# Nanobody mutations at the interface with a bacterial DUF4304 domain-containing protein

Target, the DUF4304 domain-containing protein: MSAKGRELIDSALVPTHVKRPPKKPRFNYIVGFETRWHGGFFYFVAKYASPGPHASSPFFAQPFARFAYQGDGRFRLAYMRHTGQWWEIRSGIDMNEALEIVRQGGLFSP

Starting nanobody (VHH): EVQLVESGGGLVQPGGSLRLSCTASGMIGSIIEMGWYRQAPGNQRELAATIVLGRFEIYADSVKGRFTISRDKNTVYLQMNSLKPEDTAVYYCHLLERLAPLVYPDYWGQGTQVTVSS

Predicted starting complex, target first:
Amino acid sequence: MSAKGRELIDSALVPTHVKRPPKKPRFNYIVGFETRWHGGFFYFVAKYASPGPHASSPFFAQPFARFAYQGDGRFRLAYMRHTGQWWEIRSGIDMNEALEIVRQGGLFSP
Amino acid sequence: EVQLVESGGGLVQPGGSLRLSCTASGMIGSIIEMGWYRQAPGNQRELAATIVLGRFEIYADSVKGRFTISRDKNTVYLQMNSLKPEDTAVYYCHLLERLAPLVYPDYWGQGTQVTVSS
């Protein structure tokens, strides 16, 4: 899981989403990705720069995709809603299928 | 400004069917979620069904197998079959728009009453 997650980050997520910092940044912008294990879940986490005048920190992290192993090489895949709630959008899918959904973006495009 | 126009509510006997529709206009960004929430008297508003990215249908457990959500362009439909008295609620169309990274305004319809009684 971690090795395949790192491969997805390096080969797809960073090249697609990590750009030069804006000259006049007005909004949060992505600066990188990491993976995290917590509570039996595997997460993709986006890292953002916070250029706004009221930011409590220059950077913050936002989990955006969550994998739960359900046995037999199958996974449940969830995305982080704007409310902070995780919603499962697929279950019973293999690792490659789950990684492809994250790669395609939309929900998983910070 | 996003506008949501709902129709299709009404009174029906248990076991009956209704079809709700909701048409959205005025979006500037992309649609992330579009679907239906419901609120019965004395309860909080809860998800009934929604389509995420036009691809991933999510249903509340209480309606799985009885309700079918579908989308055609900017219109979402909720086909409600085998209706039960417990399905009595005001049904609200919901749309989540993405304007920019981490900027996700949501919009709600005015609601349409569904009443299931013998």

The site is mostly strands and loops. Binder E33 in CDR1 meets target Y79 and R81, CDR2 covers a hydrophobic patch including target W87, I89 and L107, and CDR3 reaches target H82, Y48 and F60.

All structures and binding effects here are computed, with none measured in the laboratory. Numbering is sequential along each chain and follows no antibody scheme. Residues belong to the binder unless marked as the target's. Each mutant is made from and compared with the current lead, initially the starting nanobody.

## The CDR1 salt bridge and nearby hydrophobic contacts

Owing to E33F+P101Y+Y104S, the predicted complex weakens greatly, and no reliable pose emerges. Phenylalanine cannot reproduce E33's salt bridge to target R81 or its hydrogen bond to target Y79. Serine also removes the ring resting on target H82, so several losses may contribute.

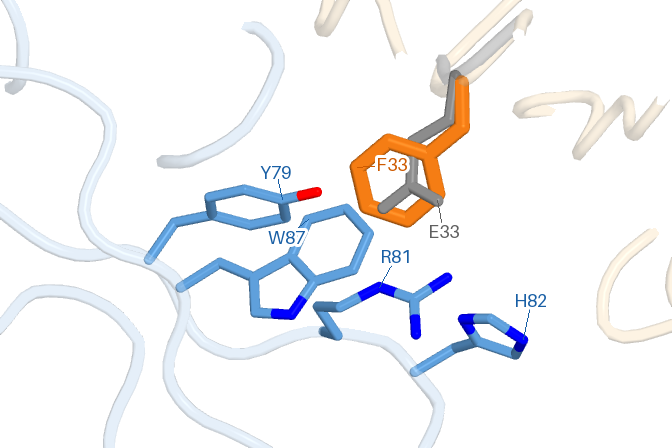
E33F laid onto the earlier design's pose near target Y79, R81 and W87, with the old side chain gray, the new one orange and target residues blue. The close-ups each come from a single predicted structure, whose polar contacts are dashed; the text goes by what most predictions agree on, which may be fewer bonds.

With I32E+L96E+L102F, the binder is predicted to bind far less readily and cannot be placed with confidence. L96 lies against target H82 and I32 grazes target L107, so the glutamates may put charge where nonpolar chains fit better. L102F adds bulk beside target Y48 and F60.

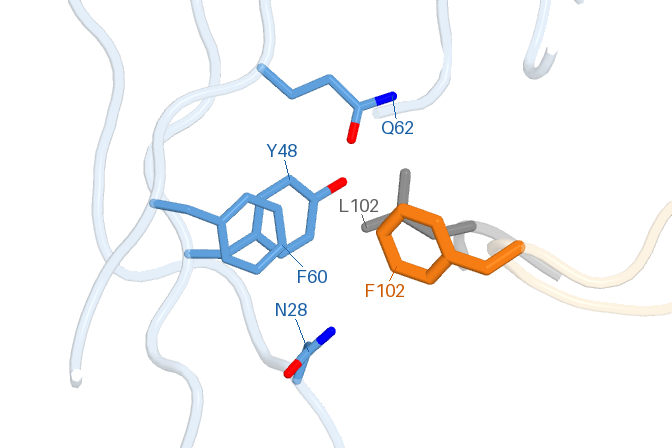
L102F beside target N28, Y48, F60 and Q62.

For F56L+Y104L, predicted affinity falls far below the current lead's, leaving the pose uncertain. F56 spans target I89, R90, I101 and L107, while Y104 leans on target H82. Leucine keeps both positions hydrophobic, which suggests that ring size or shape matters at one or both.

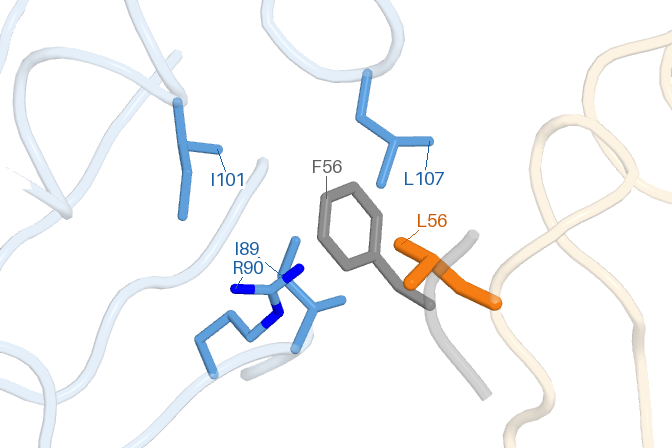
F56L among target I89, R90, I101 and L107.

Introduced into the current lead, F56N+I58L+R98V+Y104W produces a large loss in predicted binding, with no dependable pose. A small, polar asparagine is probably a poor match for the hydrophobic patch under F56. The side chains facing target W87 and H82 change too, so the cause is not isolated.

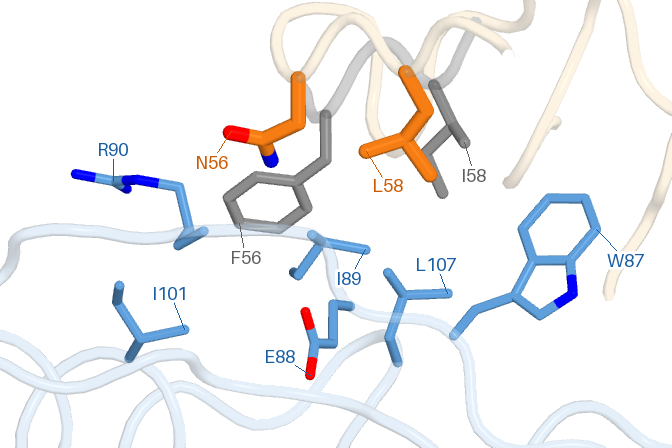
F56N+I58L near target W87, I89, R90 and L107.

## The target's C-terminal loop and H82

Owing to L53K+R55K+L102I, the modelled complex weakens. K53 still lies against target G106 and L107, and K55 keeps the hydrogen bond to target Q104. The clearest change is at 102, where isoleucine leaves target Y48 and F60 and only brushes target N28, perhaps because it branches closer to the backbone.

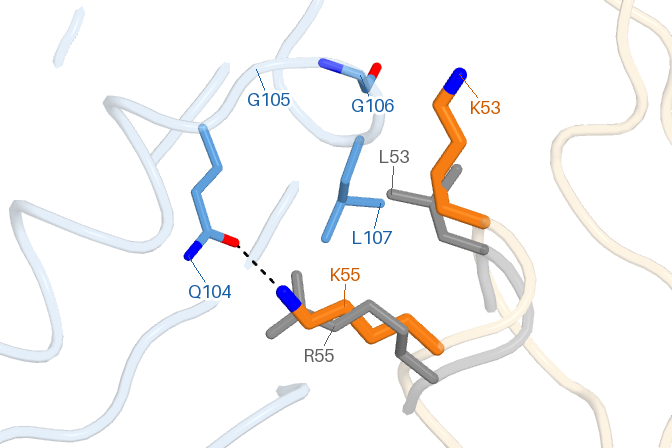
L53K+R55K along target Q104, G105, G106 and L107.

Carrying R98K+V103R, the binder is predicted to bind more readily and becomes the current lead. R98 only skims target S109 and P110, whereas K98 hydrogen-bonds to the backbone of target S109. R103 makes no lasting contact. Hydrogen bonds also appear from Y37 to target R81 and from D106 to target H82, so the gain may be partly indirect.

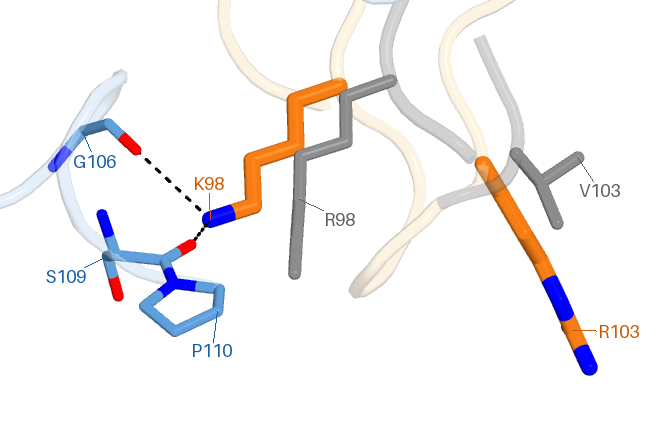
R98K+V103R with target G106, S109 and P110.

The predicted affinity of L96E+K98N+D106N is greatly diminished, and its placement is unresolved. Glutamate again replaces the leucine against target H82. The shorter N98 may not reach the backbone of target S109, and N106 removes the charge from a hydrogen-bond partner of target H82.

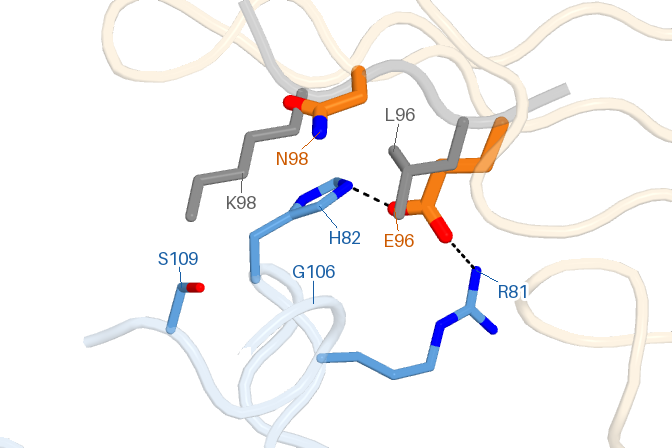
L96E+K98N near target R81, H82, G106 and S109.

Introduced into the current lead, S30N+K98R+D106E produces essentially no net change in predicted binding and is not kept. R98 bonds to the backbone of target P110 instead of target S109. E106 retains the hydrogen bond to target H82 and also packs against it, while position 30 remains without a steady partner.

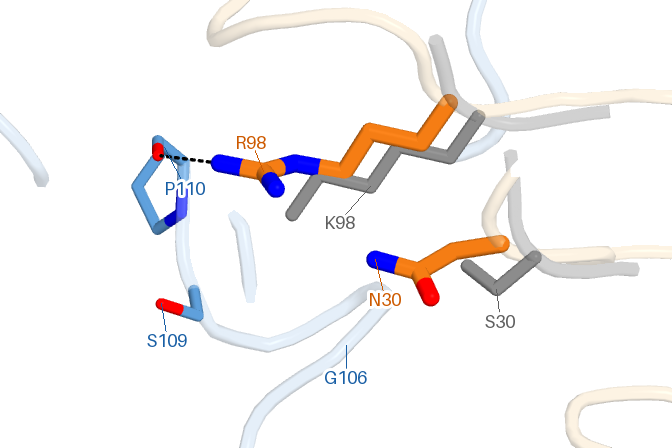
K98R+S30N with target G106, S109 and P110.

## The hydrophobic face around target W87 and L107

Owing to I32G+T50I+F56L, the predicted complex weakens sharply and has no well-defined arrangement. Glycine deletes the side chain now resting on target L107, isoleucine adds bulk against target W87, and leucine removes the ring over target I89 and R90. Any of these could disturb the fit.

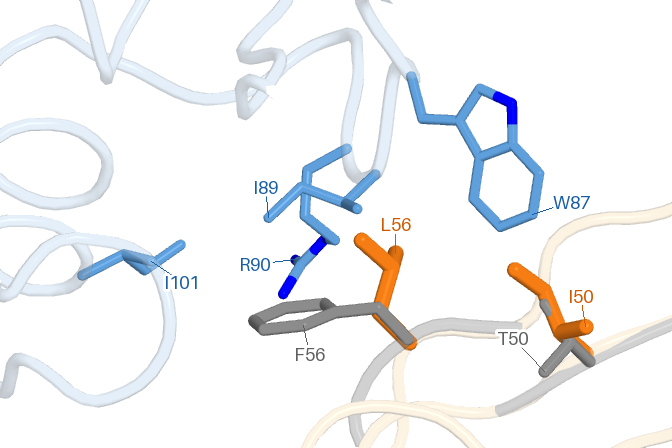
F56L+T50I laid onto the earlier design's pose beside target W87, I89, R90 and I101.

With L53I+I58V+P101D, the binder is expected to bind much less readily, and no trustworthy pose is found. The conservative mutations reshape side chains touching target G106, L107 and W87. Aspartate replaces a rigid proline near target P110, which may unsettle CDR3 or put charge in an unsuitable place.

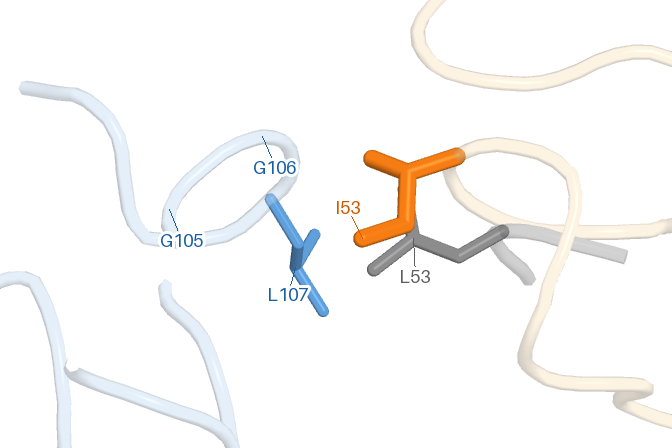
L53I beside target G105, G106 and L107.

For E33F+K98V+P101L, computed affinity drops far below the current lead's, and the binding mode is unclear. The new side chains cannot form the salt bridge to target R81 or the hydrogen bonds to target Y79 and S109. Added hydrophobicity apparently does not compensate.

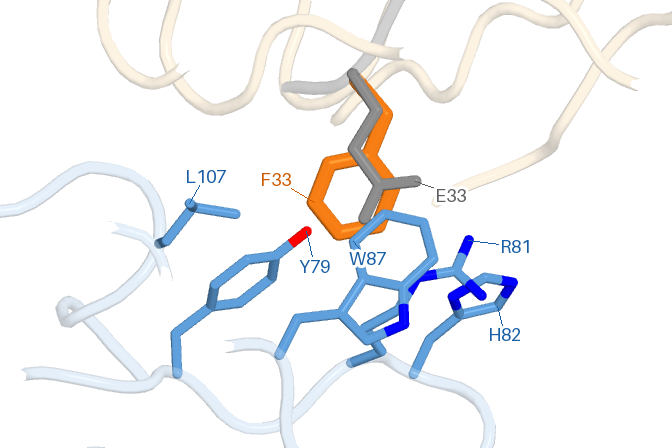
E33F laid onto the earlier design's pose among target Y79, R81, W87 and L107.

Added to the current lead, F56N+I58V+L102R produces a large loss in predicted binding, without a credible pose. CDR2 gives up its ring over target I89 and shortens a side chain at target W87. Arginine also brings charge to a nonpolar contact with target Y48, so packing plausibly suffers in both regions.

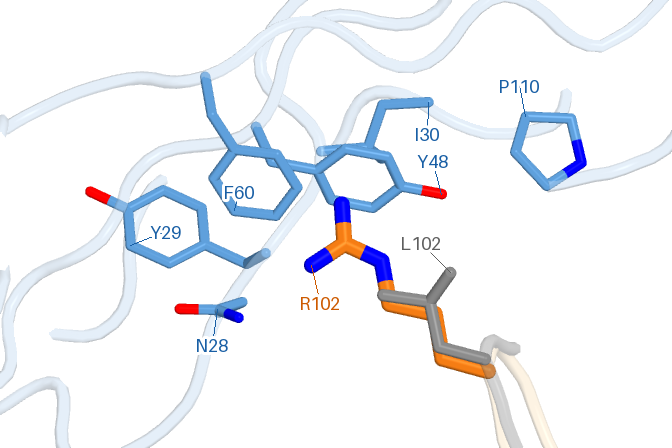
L102R laid onto the earlier design's pose near target N28, I30, Y48 and F60.

## CDR3 at target H82 and Y48

With L96V+D106E, the modelled complex stays about as strong as before, and the current lead is unchanged. The smaller valine still touches target H82, and glutamate both bonds to and packs against that ring. V52 gains contact with target W87 and P101 with target Y48, while Y37 loses its hydrogen bond to target R81.

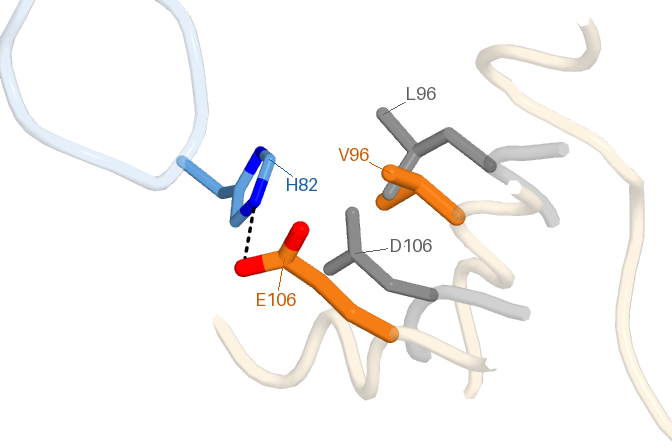
D106E+L96V around target H82.

Bearing V52L+L96V+P101I+D106E, the binder is predicted to bind more readily and becomes the current lead. L52 keeps target Y79 and L107 and extends to target W87, while binder I101 settles against target Y48. I58 shifts from target W87 to target I89, Y37 loses its bond to target R81, and F56 leaves target I101. Since L96V+D106E alone is neutral, the gain probably depends on V52L, P101I or both filling more hydrophobic space.

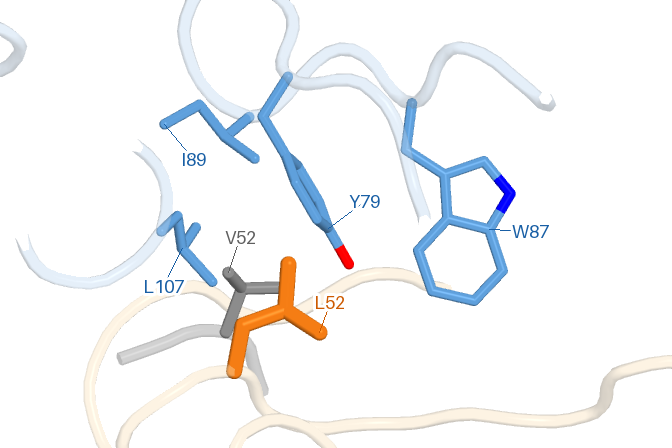
V52L among target Y79, W87, I89 and L107.

The predicted affinity of V96K+Y104Q+E106H is far below the current lead's, and no clear pose results. All three positions contact target H82. Adding a positive charge, removing the tyrosine ring and replacing the carboxylate likely dismantles the enclosure around that histidine.

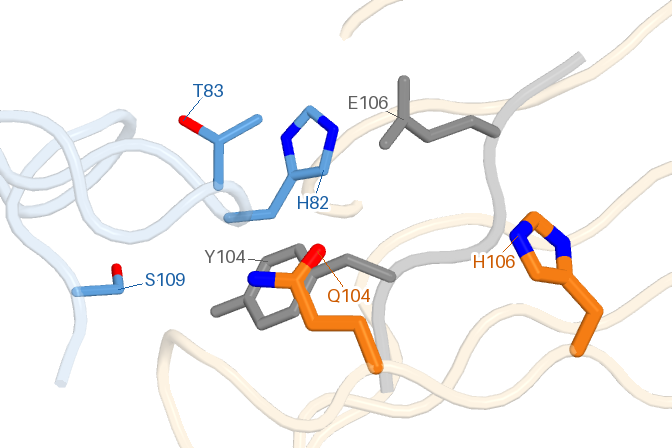
Y104Q+E106H near target H82, T83 and S109.

## CDR2 positions 53 and 56

Introduced into the current lead, F56Y+V96L+I101T produces a large loss in predicted binding. Y56 and L96 keep their predecessors' contacts, but the smaller, more polar T101 lets go of target Y48. Hydrogen bonds from R55 to target Q104 and from K98 to the backbone of target S109 and P110 disappear, although Y37 regains target R81. Looser CDR3 anchoring is a plausible cause.

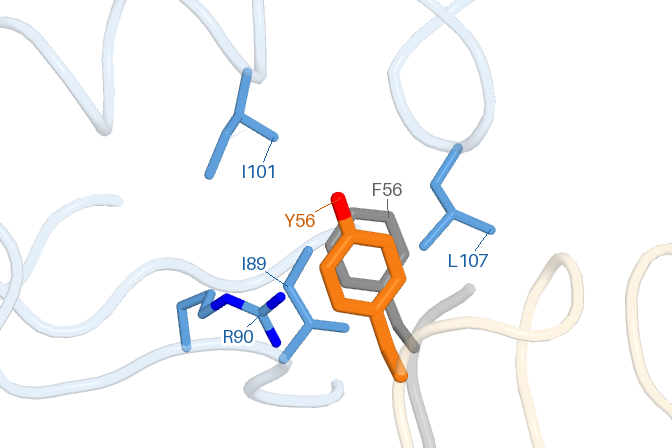
F56Y beside target I89, R90, I101 and L107.

Owing to E33L+L53Y+I101L+E106S, the computed complex weakens greatly and its geometry becomes uncertain. Leucine cannot supply E33's polar bonds to target Y79 and R81, and serine may be too short to reach target H82. The effects of Y53 and L101 cannot be separated from these.

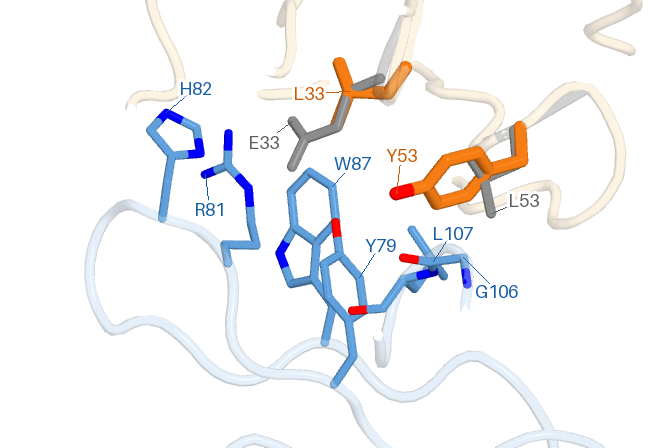
L53Y+E33L laid onto the earlier design's pose near target Y79, R81, G106 and L107.

With F56Y+E57T+K98R, the binder is expected to bind more readily and becomes the current lead. Y56 keeps target I89, R90 and L107, and position 57 has no stable contact before or after. R98 bonds to the backbone of target P110, while the bonds to target S109 and Q104 are lost. These contacts do not explain the gain, but the result argues against F56Y alone causing the loss with F56Y+V96L+I101T.

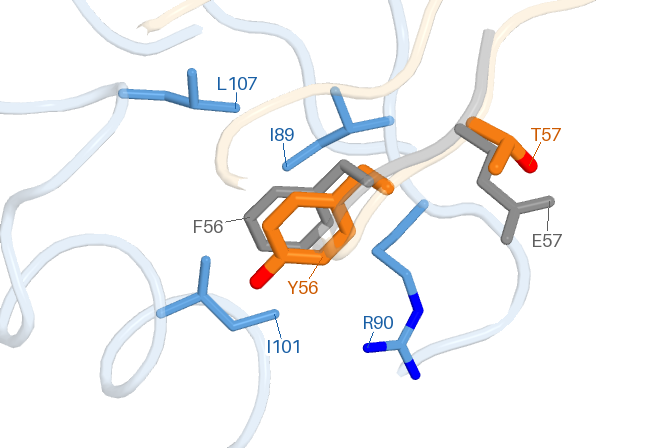
F56Y+E57T with target I89, R90, I101 and L107.

For S30N+L53R+P105A, predicted affinity improves over the current lead, and the mutations are kept. Like leucine, R53 rests on target G106 and L107, presumably through its aliphatic stem. Positions 30 and 105 still make no steady contact. Y37 recovers its hydrogen bond to target R81 and I58 returns to target W87, suggesting a small resettling that no single mutation can be credited with.

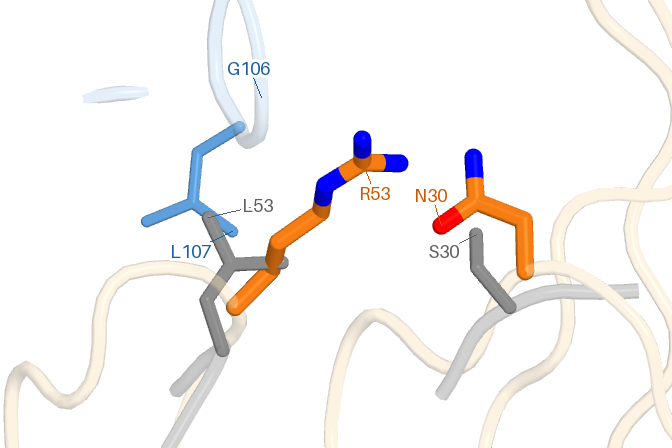
L53R+S30N with target G106 and L107.

## The whole interface

This last mutant is the best design overall, with predicted binding far better than the starting nanobody's. It carries S30N+V52L+L53R+F56Y+E57T+L96V+P101I+V103R+P105A+D106E, with position 98 back to arginine, and its interface is modelled with confidence.

Final nanobody: EVQLVESGGGLVQPGGSLRLSCTASGMIGNIIEMGWYRQAPGNQRELAATILRGRYTIYADSVKGRFTISRDKNTVYLQMNSLKPEDTAVYYCHLVERLAILRYAEYWGQGTQVTVSS

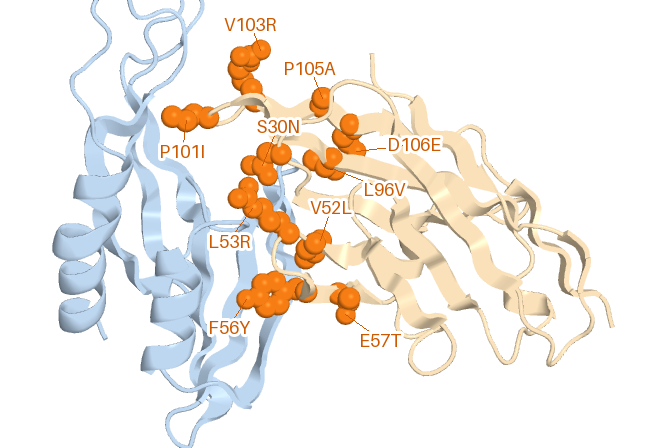
The final complex, with the target pale blue, the binder pale orange and side chains that differ from the start as orange spheres.

The predictions favor a polar anchor surrounded by close hydrophobic packing. Glutamate at 33 pairs with target Y79 and R81, supported by Y37. L47, T50, L52 and I58 cover target W87, and phenylalanine or tyrosine at 56 lies over target I89, R90 and L107. Leucine or arginine at 53 suits target G106 and L107.

In CDR3, they favor enclosing target H82 with valine or leucine at 96, tyrosine at 104 and an acidic residue at 106. Isoleucine at 101 and leucine at 102 cover target Y48, while arginine or lysine at 98 reaches the target's C-terminal backbone.

They disfavor hydrophobic replacements for E33, loss of the ring at 56, charge at 96, small polar residues at 101, and the replacements tried for L102 and Y104. Every mutant combines mutations, so these preferences are inferred from recurring patterns rather than from isolated substitutions.